A phenylalanine sits amid the helical surface of the target, the Sigma D regulator from Gammaproteobacteria, and all three helices of a 63-residue minibinder gather around it.

Target sequence: MLESCKTAKERWGGVSEIIDRWLNERQALLVIYCKLSGLNAFDSEVDSEVLPEKIQAFCQILVDYISAGHFEVYEQLLKEGKEFNDGGLELAGKIYPKIQATTEMLLNFNDKFDTAAHCNELIDQFPSQLSVVGQALEERFTLEDQLIEVLHNAHKELVV

Starting binder: RRRRRSLARALRIFLELMDRYRNGDFDRDIDRELFKELVDLLERNGFDRDPAQNFIEIFFEDR

A model of the two together, with the target as the first chain:
């Protein structure tokens, strides 16, 4: 009946909206990352008072993105995957520890550049540390896309 | 600023608990204070009540 179909759609249709909102945040994160990378690729005449603010703004979006992943998006994907019980949870179990490893790397960056004072003290390390972040994010996004594929996209048409 | 520090702390606690669980070292009595702090931090920041417990039940239920 419509109420039971609506309930199933409400449970899993909401996950698609959560994923879309989260992937928009991923885009915002990438834009800021690219802007920061561009500052190191050209002229060093960038205002030194503005750079710590840009680094901290990046860290804010970074931590928000990571948190939404672990504490909202991944949980919803795992609940959906458990209900359909189609083998996706076993694959997710192999992917998830790799995501956790990238979380540690990204938090290390956040810890180093958590204040303007630390940004100024460690600015010489910033280009190399930003490169490490980029590699971790690239791996993380690939793993997250695999999670979405096996836990949500493989049966998304069943709940629409 | 306070949200970023709070969430970074929550993430560190979460990673530690998952690592202990994966290694067979997780003990609800021993890790109780970390677990309570994680739940409190998540609720303060608008996340669902017990995501750490939900992750354990989903991933490690077979153990």

The binder's first helix runs along the target past this residue, Phe71, while its third lies against target Glu75 and Leu78. Every structure and every effect on binding here comes from a prediction model, and none is measured. Each variant is compared with the parent sequence, the best design up to that point, and replacements always refer to the binder.

## Variant 1

Arg1 to Ser and Asp62 to Gly are computed to be positive for binding. At the N-terminus, Ser1 hydrogen-bonds to target Gln60, which the arginine only grazed. Position 62, in the tail, has no lasting contact either way. The new bond may help, though the two replacements cannot be separated. Both enter the parent sequence.

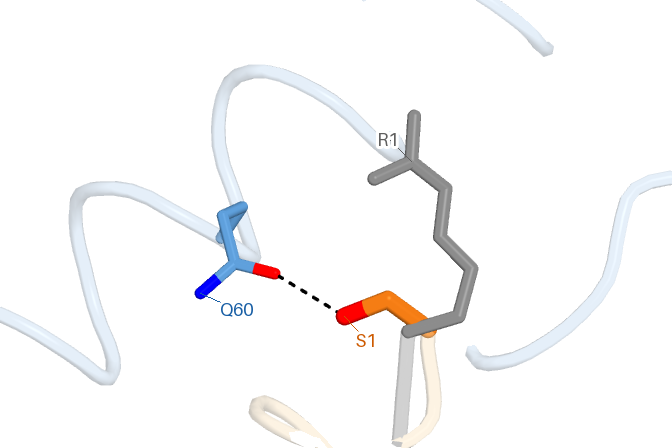
Arg1 to Ser beside target Gln60, with the old side chain gray, the new one orange and the target blue. Here and below, any dashes link polar atoms that lie close in one sampled model; the text counts only contacts that most of the models share.

## Variant 2

Modeling suggests that with Arg4 to Ile, Phe14 to Tyr and Leu15 to Met, all in the first helix, the binder loses affinity. Ile4 still rests on target Cys59 and Gln60, but gives up Val63 and the hydrogen bonds to Asn110 and the Phe113 backbone. Binder Ser1 also loses its bond. Tyr14 and Met15 keep their predecessors' partners, so the visible losses cluster at the N-terminus, though the cause may lie elsewhere. The parent sequence stays.

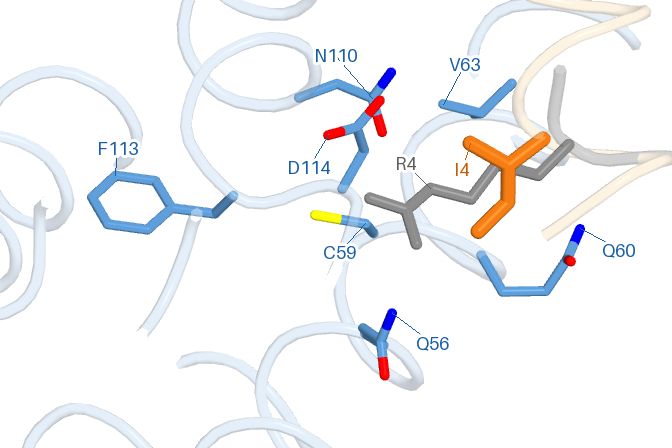
Arg4 to Ile among target Cys59, Gln60, Val63, Asn110 and Phe113.

## Variant 3

Ala10 to Lys and Leu42 to Val on the binder: predicted binding is sharply down. Both original residues, from the first and second helices, touch target Phe71. The model cannot place the variant reliably, so its contacts are unknown. A long, charged lysine plausibly fits badly where a methyl group meets the ring, and valine shortens the reach from position 42.

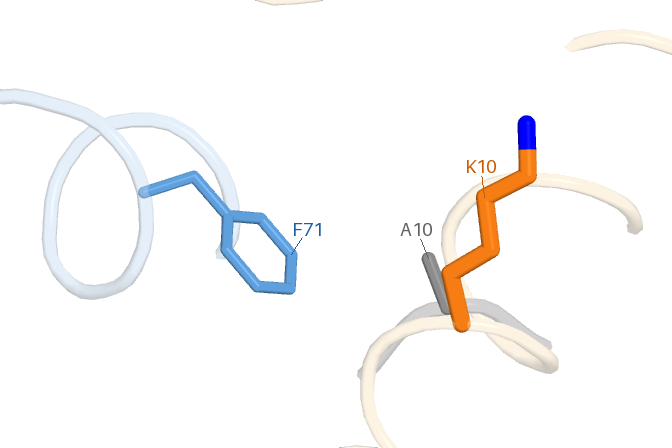
Ala10 to Lys next to target Phe71.

## Variant 4

For Ala10 to Trp, Arg12 to Trp and Leu15 to Asn, the predicted call is much worse. No dependable binding mode emerges. In the parent sequence, Arg12 forms a salt bridge with target Asp111, and Leu15 lies across target Gln100, Thr103 and Glu104. Tryptophan cannot make that bridge, and asparagine offers less nonpolar surface. Position 10 is again enlarged, which hints at limited room beside target Phe71.

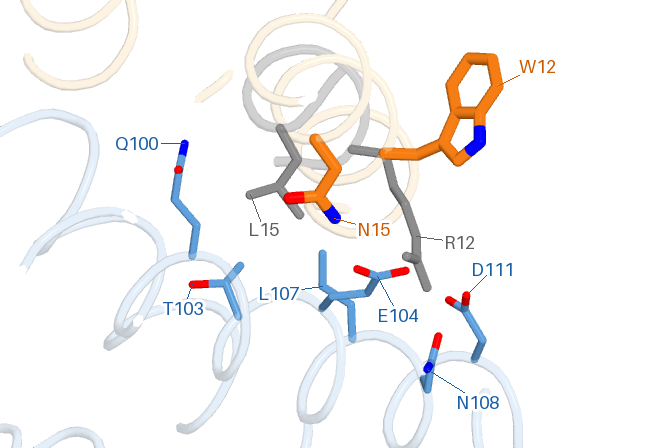
Leu15 to Asn and Arg12 to Trp, overlaid on the parent sequence's pose, near target Gln100, Thr103, Glu104, Leu107, Asn108 and Asp111.

## Variant 5

Arg4 to Lys, Leu38 to Arg and Leu42 to Glu are computed to be strongly negative for binding. The binder shifts, and none of the new residues holds a stable contact. Binder Leu7 and Phe47 also leave target Ser67. Exchanging both second-helix leucines on target Phe71 for charged residues probably spoils a nonpolar patch, and may disturb the binder's own fold.

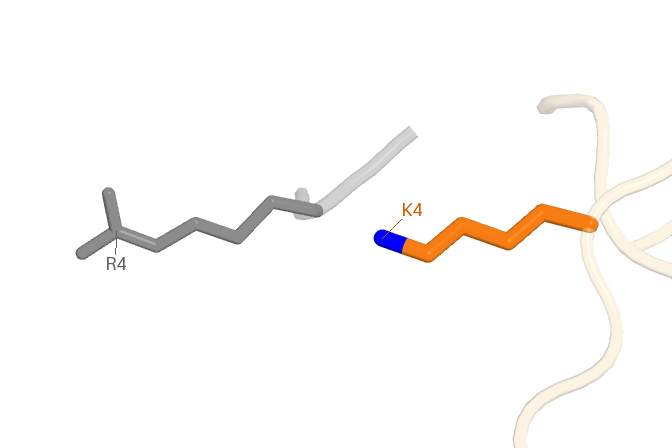
Arg4 to Lys, with the old binder overlaid on the new pose and no target residue near enough to draw.

## Variant 6

With Ala8 to Tyr, Phe47 to Asn and Pro51 to Glu, modeling suggests a large loss of affinity. The complex is too uncertain to read. Ala8 faces target Val63, Leu107 and Asn110 with only light contact, in a gap that may not hold a tyrosine. Phe47, in a loop, and Pro51, in the third helix, both lie on target Phe71, where polar substitutes are presumably poorer partners.

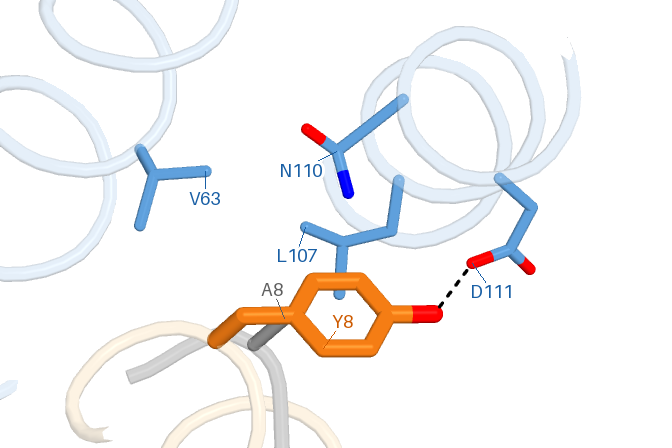
Ala8 to Tyr facing target Val63, Leu107, Asn110 and Asp111.

## Variant 7

Phe14 to Tyr, Leu38 to Phe and Leu42 to Met leave predicted binding about flat. Tyr14 keeps target His70 and Phe71, and Phe38 and Met42 both stay on that phenylalanine. The patch seems to accept exchanges that preserve aromatic or nonpolar character, which also makes Tyr14 a less likely cause of the decline in variant 2. The parent sequence is unchanged.

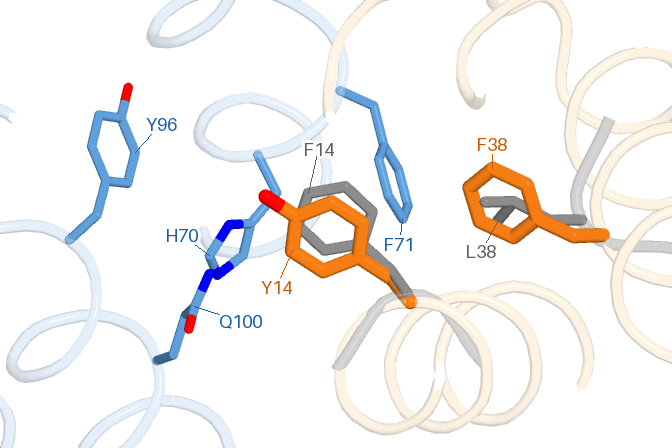
Phe14 to Tyr and Leu38 to Phe around target His70, Phe71, Tyr96 and Gln100.

## Variant 8

For Met18 to Leu, Pro51 to Ala and Phe59 to Leu, the predicted call is much better. Met18, in the first helix, only brushed target Gln100, whereas Leu18 sits against both Gln100 and Tyr96. Ala51 retains target Phe71. Leu59 keeps target Tyr96 but releases Leu78, Ala92 and Gly93. Binder Asp19 gains a hydrogen bond to target Gln100. Closer packing by the branched leucine at position 18 is an attractive explanation, but it is not isolated. All three carry forward.

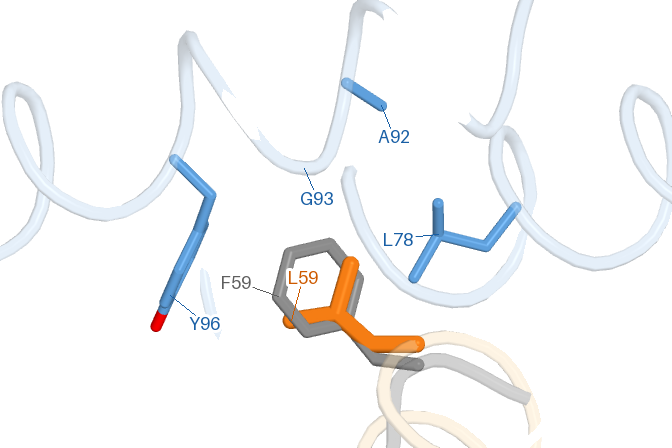
Phe59 to Leu near target Leu78, Ala92, Gly93 and Tyr96.

## Variant 9

Leu15 to His, Arg22 to Tyr and Ile58 to Val are computed to be negative for binding. His15 hydrogen-bonds to target Gln100 but loses Thr103 and Glu104. Tyr22 trades a bond to Gln100 for contact with target Pro97, and the shorter Val58 no longer reaches target Lys79. Reduced packing may outweigh the new bond. The variant is dropped.

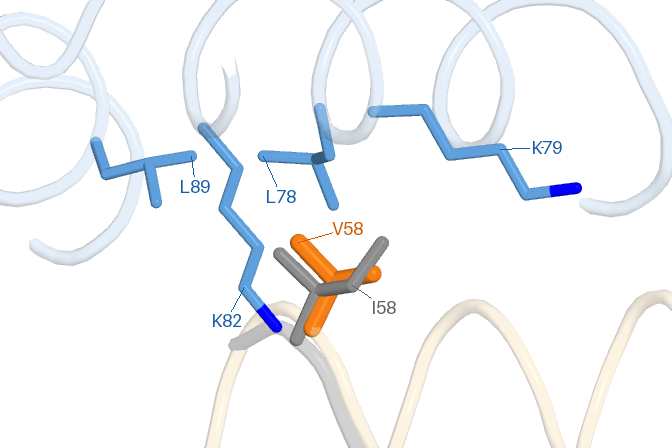
Ile58 to Val among target Leu78, Lys79, Lys82 and Leu89.

## Variant 10

Modeling suggests that with Arg4 to Val, Asn54 to Gln and Leu59 to Phe, the binder roughly retains its affinity. Val4 keeps target Gln60 and Val63 while shedding all the arginine's hydrogen bonds. Gln54 bonds to target Lys79 instead of Glu75, and Phe59 regains target Leu78 and Gly93. Unless gains and losses cancel, Arg4's bonds are dispensable and Leu59 is not the main source of the gain in variant 8. The parent sequence stands.

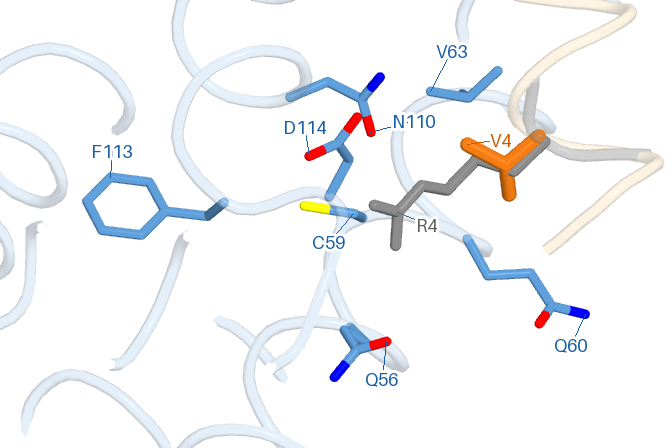
Arg4 to Val near target Gln56, Gln60, Val63, Asn110 and Asp114.

## Variant 11

Leu7 to Arg and Asp19 to Ser on the binder: predicted binding is essentially level. Arg7, in the first helix, gives up target Val63, keeps Ser67 and forms a salt bridge with Asp64. Ser19 loses the bond to target Gln100 but also removes a negative charge near target Glu104. Each exchange may roughly pay for itself, and neither is kept.

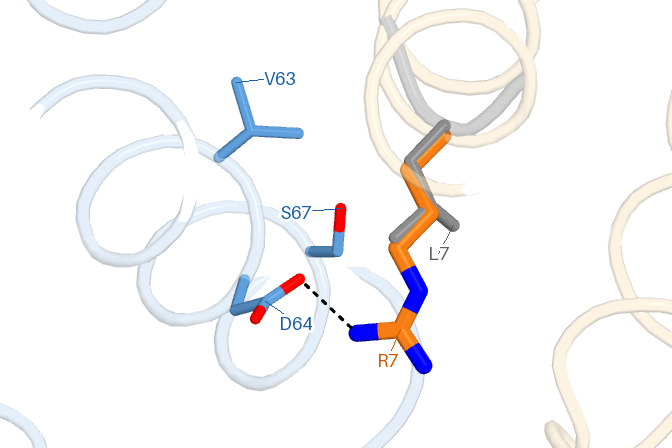
Leu7 to Arg beside target Val63, Asp64 and Ser67.

## Variant 12

For Leu11 to Tyr and Phe47 to Trp, the predicted call is far worse. The model finds no trustworthy arrangement. Leu11 occupies a pocket lined by target Ile66, His70, Phe71 and Leu107, while Phe47 covers target Ser67, Ala68, Phe71 and Glu72. Both replacements add bulk at closely fitted positions, so crowding is a reasonable guess.

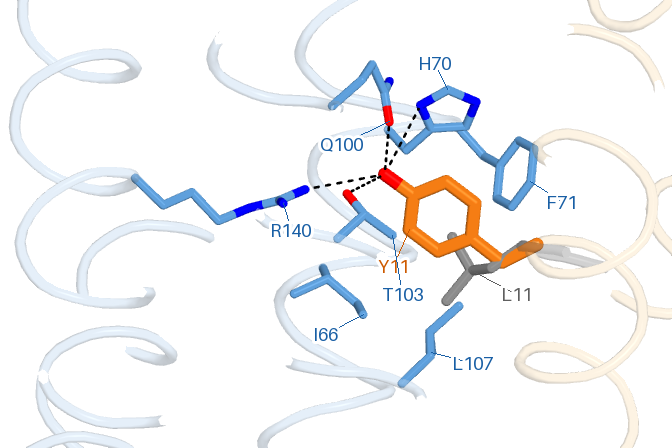
Leu11 to Tyr among target Ile66, His70, Phe71, Thr103 and Leu107.

## Variant 13

Arg12 to Gln and Ile58 to Met are computed to be about neutral for binding. Gln12 loses the salt bridge to target Asp111 and the bond to Asn108. Met58 keeps target Leu78 and Lys79, exchanging Lys82 and Leu89 for Glu75. Binder Glu61 picks up a salt bridge with target Lys82, which may compensate. Arg12 appears replaceable in this setting, but the parent sequence remains.

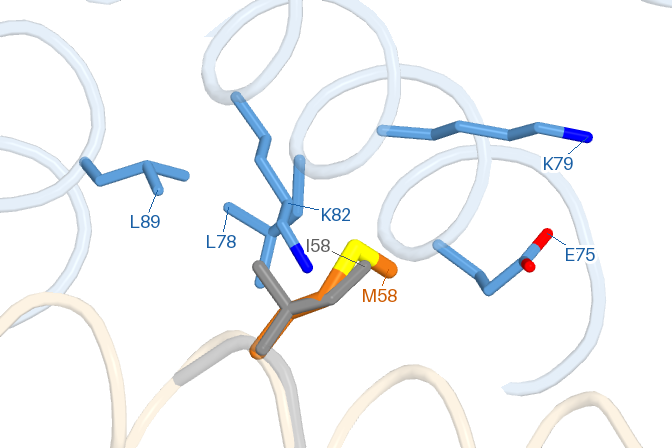
Ile58 to Met near target Glu75, Leu78, Lys79, Lys82 and Leu89.

## Variant 14

Upon Arg4 to Phe and Arg22 to Gln, modeling suggests that affinity holds about steady. Phe4 spreads over target Cys59, Gln60, Val63, Asn110 and Asp114, and Gln22 preserves the hydrogen bond to target Gln100. Packing can apparently stand in for polar bonds at position 4, and the bond from position 22 needs no charge. Neither replacement is adopted.

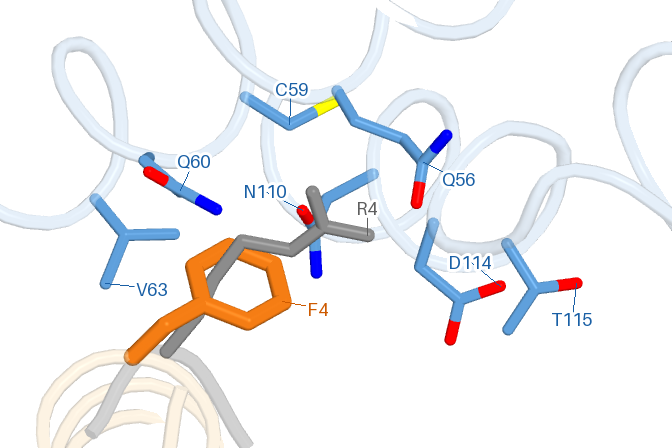
Arg4 to Phe against target Cys59, Gln60, Val63, Asn110 and Asp114.

## Variant 15

Arg4 to Asn and Ala51 to Tyr on the binder: predicted binding is steeply down. Asn4 bonds to target Asn110 and the Cys59 backbone but loses the packing on Gln60 and Val63. Tyr51 extends from target Phe71 to Glu72 and Glu75. Lost packing at one position or excess bulk at the other could be responsible, and the added contacts bring no rescue.

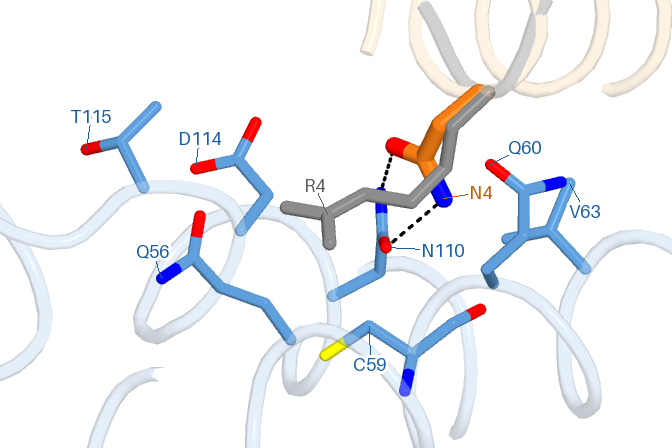
Arg4 to Asn near target Cys59, Gln60, Val63 and Asn110.

## Variant 16

For Arg3 to Ser, Arg4 to Tyr and Leu38 to Ala, the predicted call is considerably worse. Ser3 loses the salt bridge with target Asp64. Ala38 falls short of target Phe71, and binder Ala10 loses that ring too. Tyr4 packs much like the tolerated Phe4, so suspicion falls more on the missing bridge and the reduced cover over target Phe71.

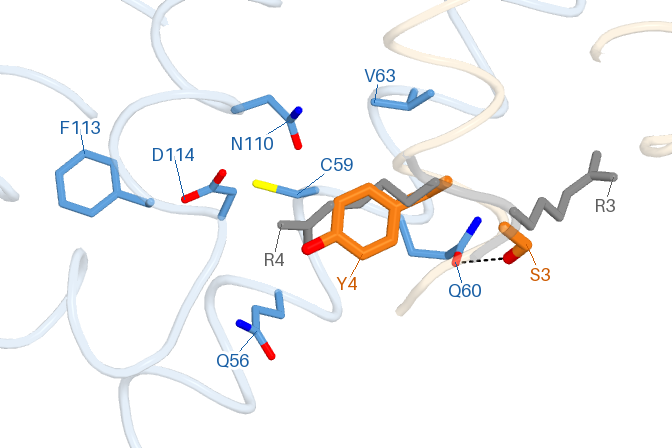
Arg4 to Tyr and Arg3 to Ser near target Cys59, Gln60, Val63 and Asn110.

## Variant 17

Ser1 to Leu, Asp19 to Ser and Leu42 to Glu are computed to be negative for binding. Leu1 loses the hydrogen bond to target Gln60, while Ser19 this time keeps the one to Gln100. Glu42 still touches target Phe71, but brings a carboxylate close to the ring. Since Ser19 also appears in level variant 11, positions 1 and 42 are the likelier causes. The variant is set aside.

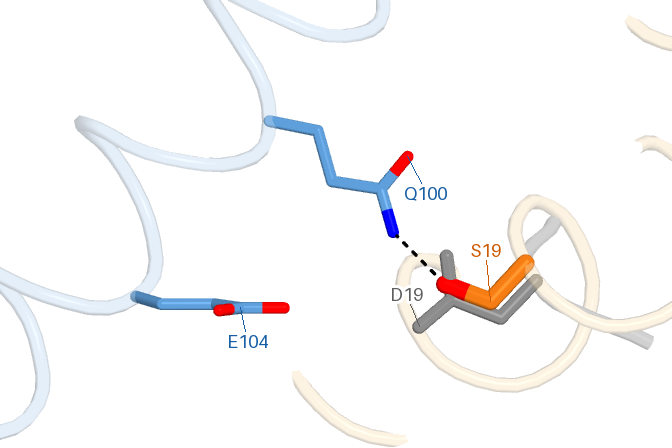
Asp19 to Ser beside target Gln100 and Glu104.

## Variant 18

Modeling suggests that with Phe55 to Thr, Glu61 to Pro and Arg63 to Gln, the binder gains affinity. Thr55, in the third helix, keeps target Leu78 and Tyr96 but releases Tyr74 and Glu75. Binder Phe14 gains target Tyr96 and Ala51 gains target Glu75, while Leu38 leaves target Phe71. Tail positions 61 and 63 stay out of steady contact. A smaller residue at 55 may let its neighbors settle closer, though the contacts do not establish this. All three are kept.

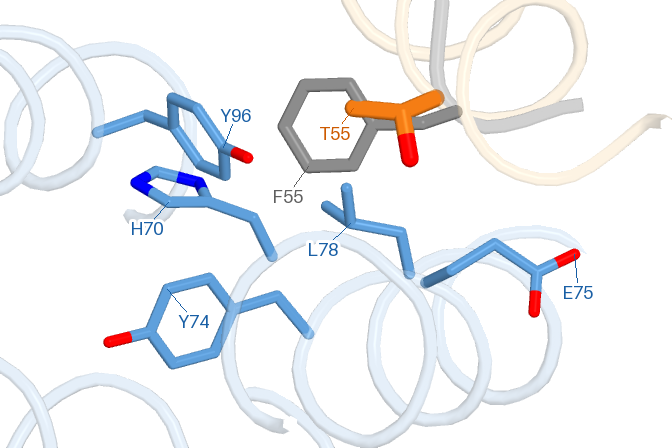
Phe55 to Thr among target His70, Tyr74, Glu75, Leu78 and Tyr96.

## What the predictions favor

Variant 18 is the best design overall, combining its replacements with those of variants 1 and 8. It is predicted to bind far better than the starting binder, with a confidently modeled interface.

Final binder: SRRRRSLARALRIFLELLDRYRNGDFDRDIDRELFKELVDLLERNGFDRDAAQNTIEILFPGQ

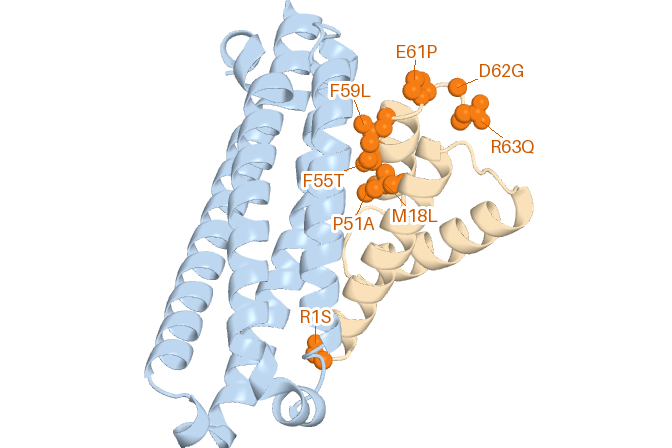
The final complex, with the target pale blue, the binder pale orange and the side chains that differ from the start as orange spheres.

The predictions favor a close, nonpolar enclosure of target Phe71: alanine at binder positions 10 and 51, leucine at 11, aromatic rings at 14 and 47, and hydrophobic residues at 38 and 42. Toward target Tyr96 and Gln100, they favor leucines at binder positions 15 and 18. Over target Leu78, the best design uses compact Thr55 with Ile58 and Leu59.

The polar edges appear more flexible. Binder Ser1 bonds to target Gln60 and Arg3 pairs with target Asp64, while positions 7, 12, 19 and 22 accept some substitutes. At binder position 4, arginine, valine and phenylalanine all appear workable, and each packs on target Gln60 and Val63.

Because replacements come in groups, these preferences remain inferences. The predictions argue against bulk at binder positions 8, 10, 11 and 51, polar residues in place of Leu15 or Phe47, and charges in the nonpolar patch around target Phe71.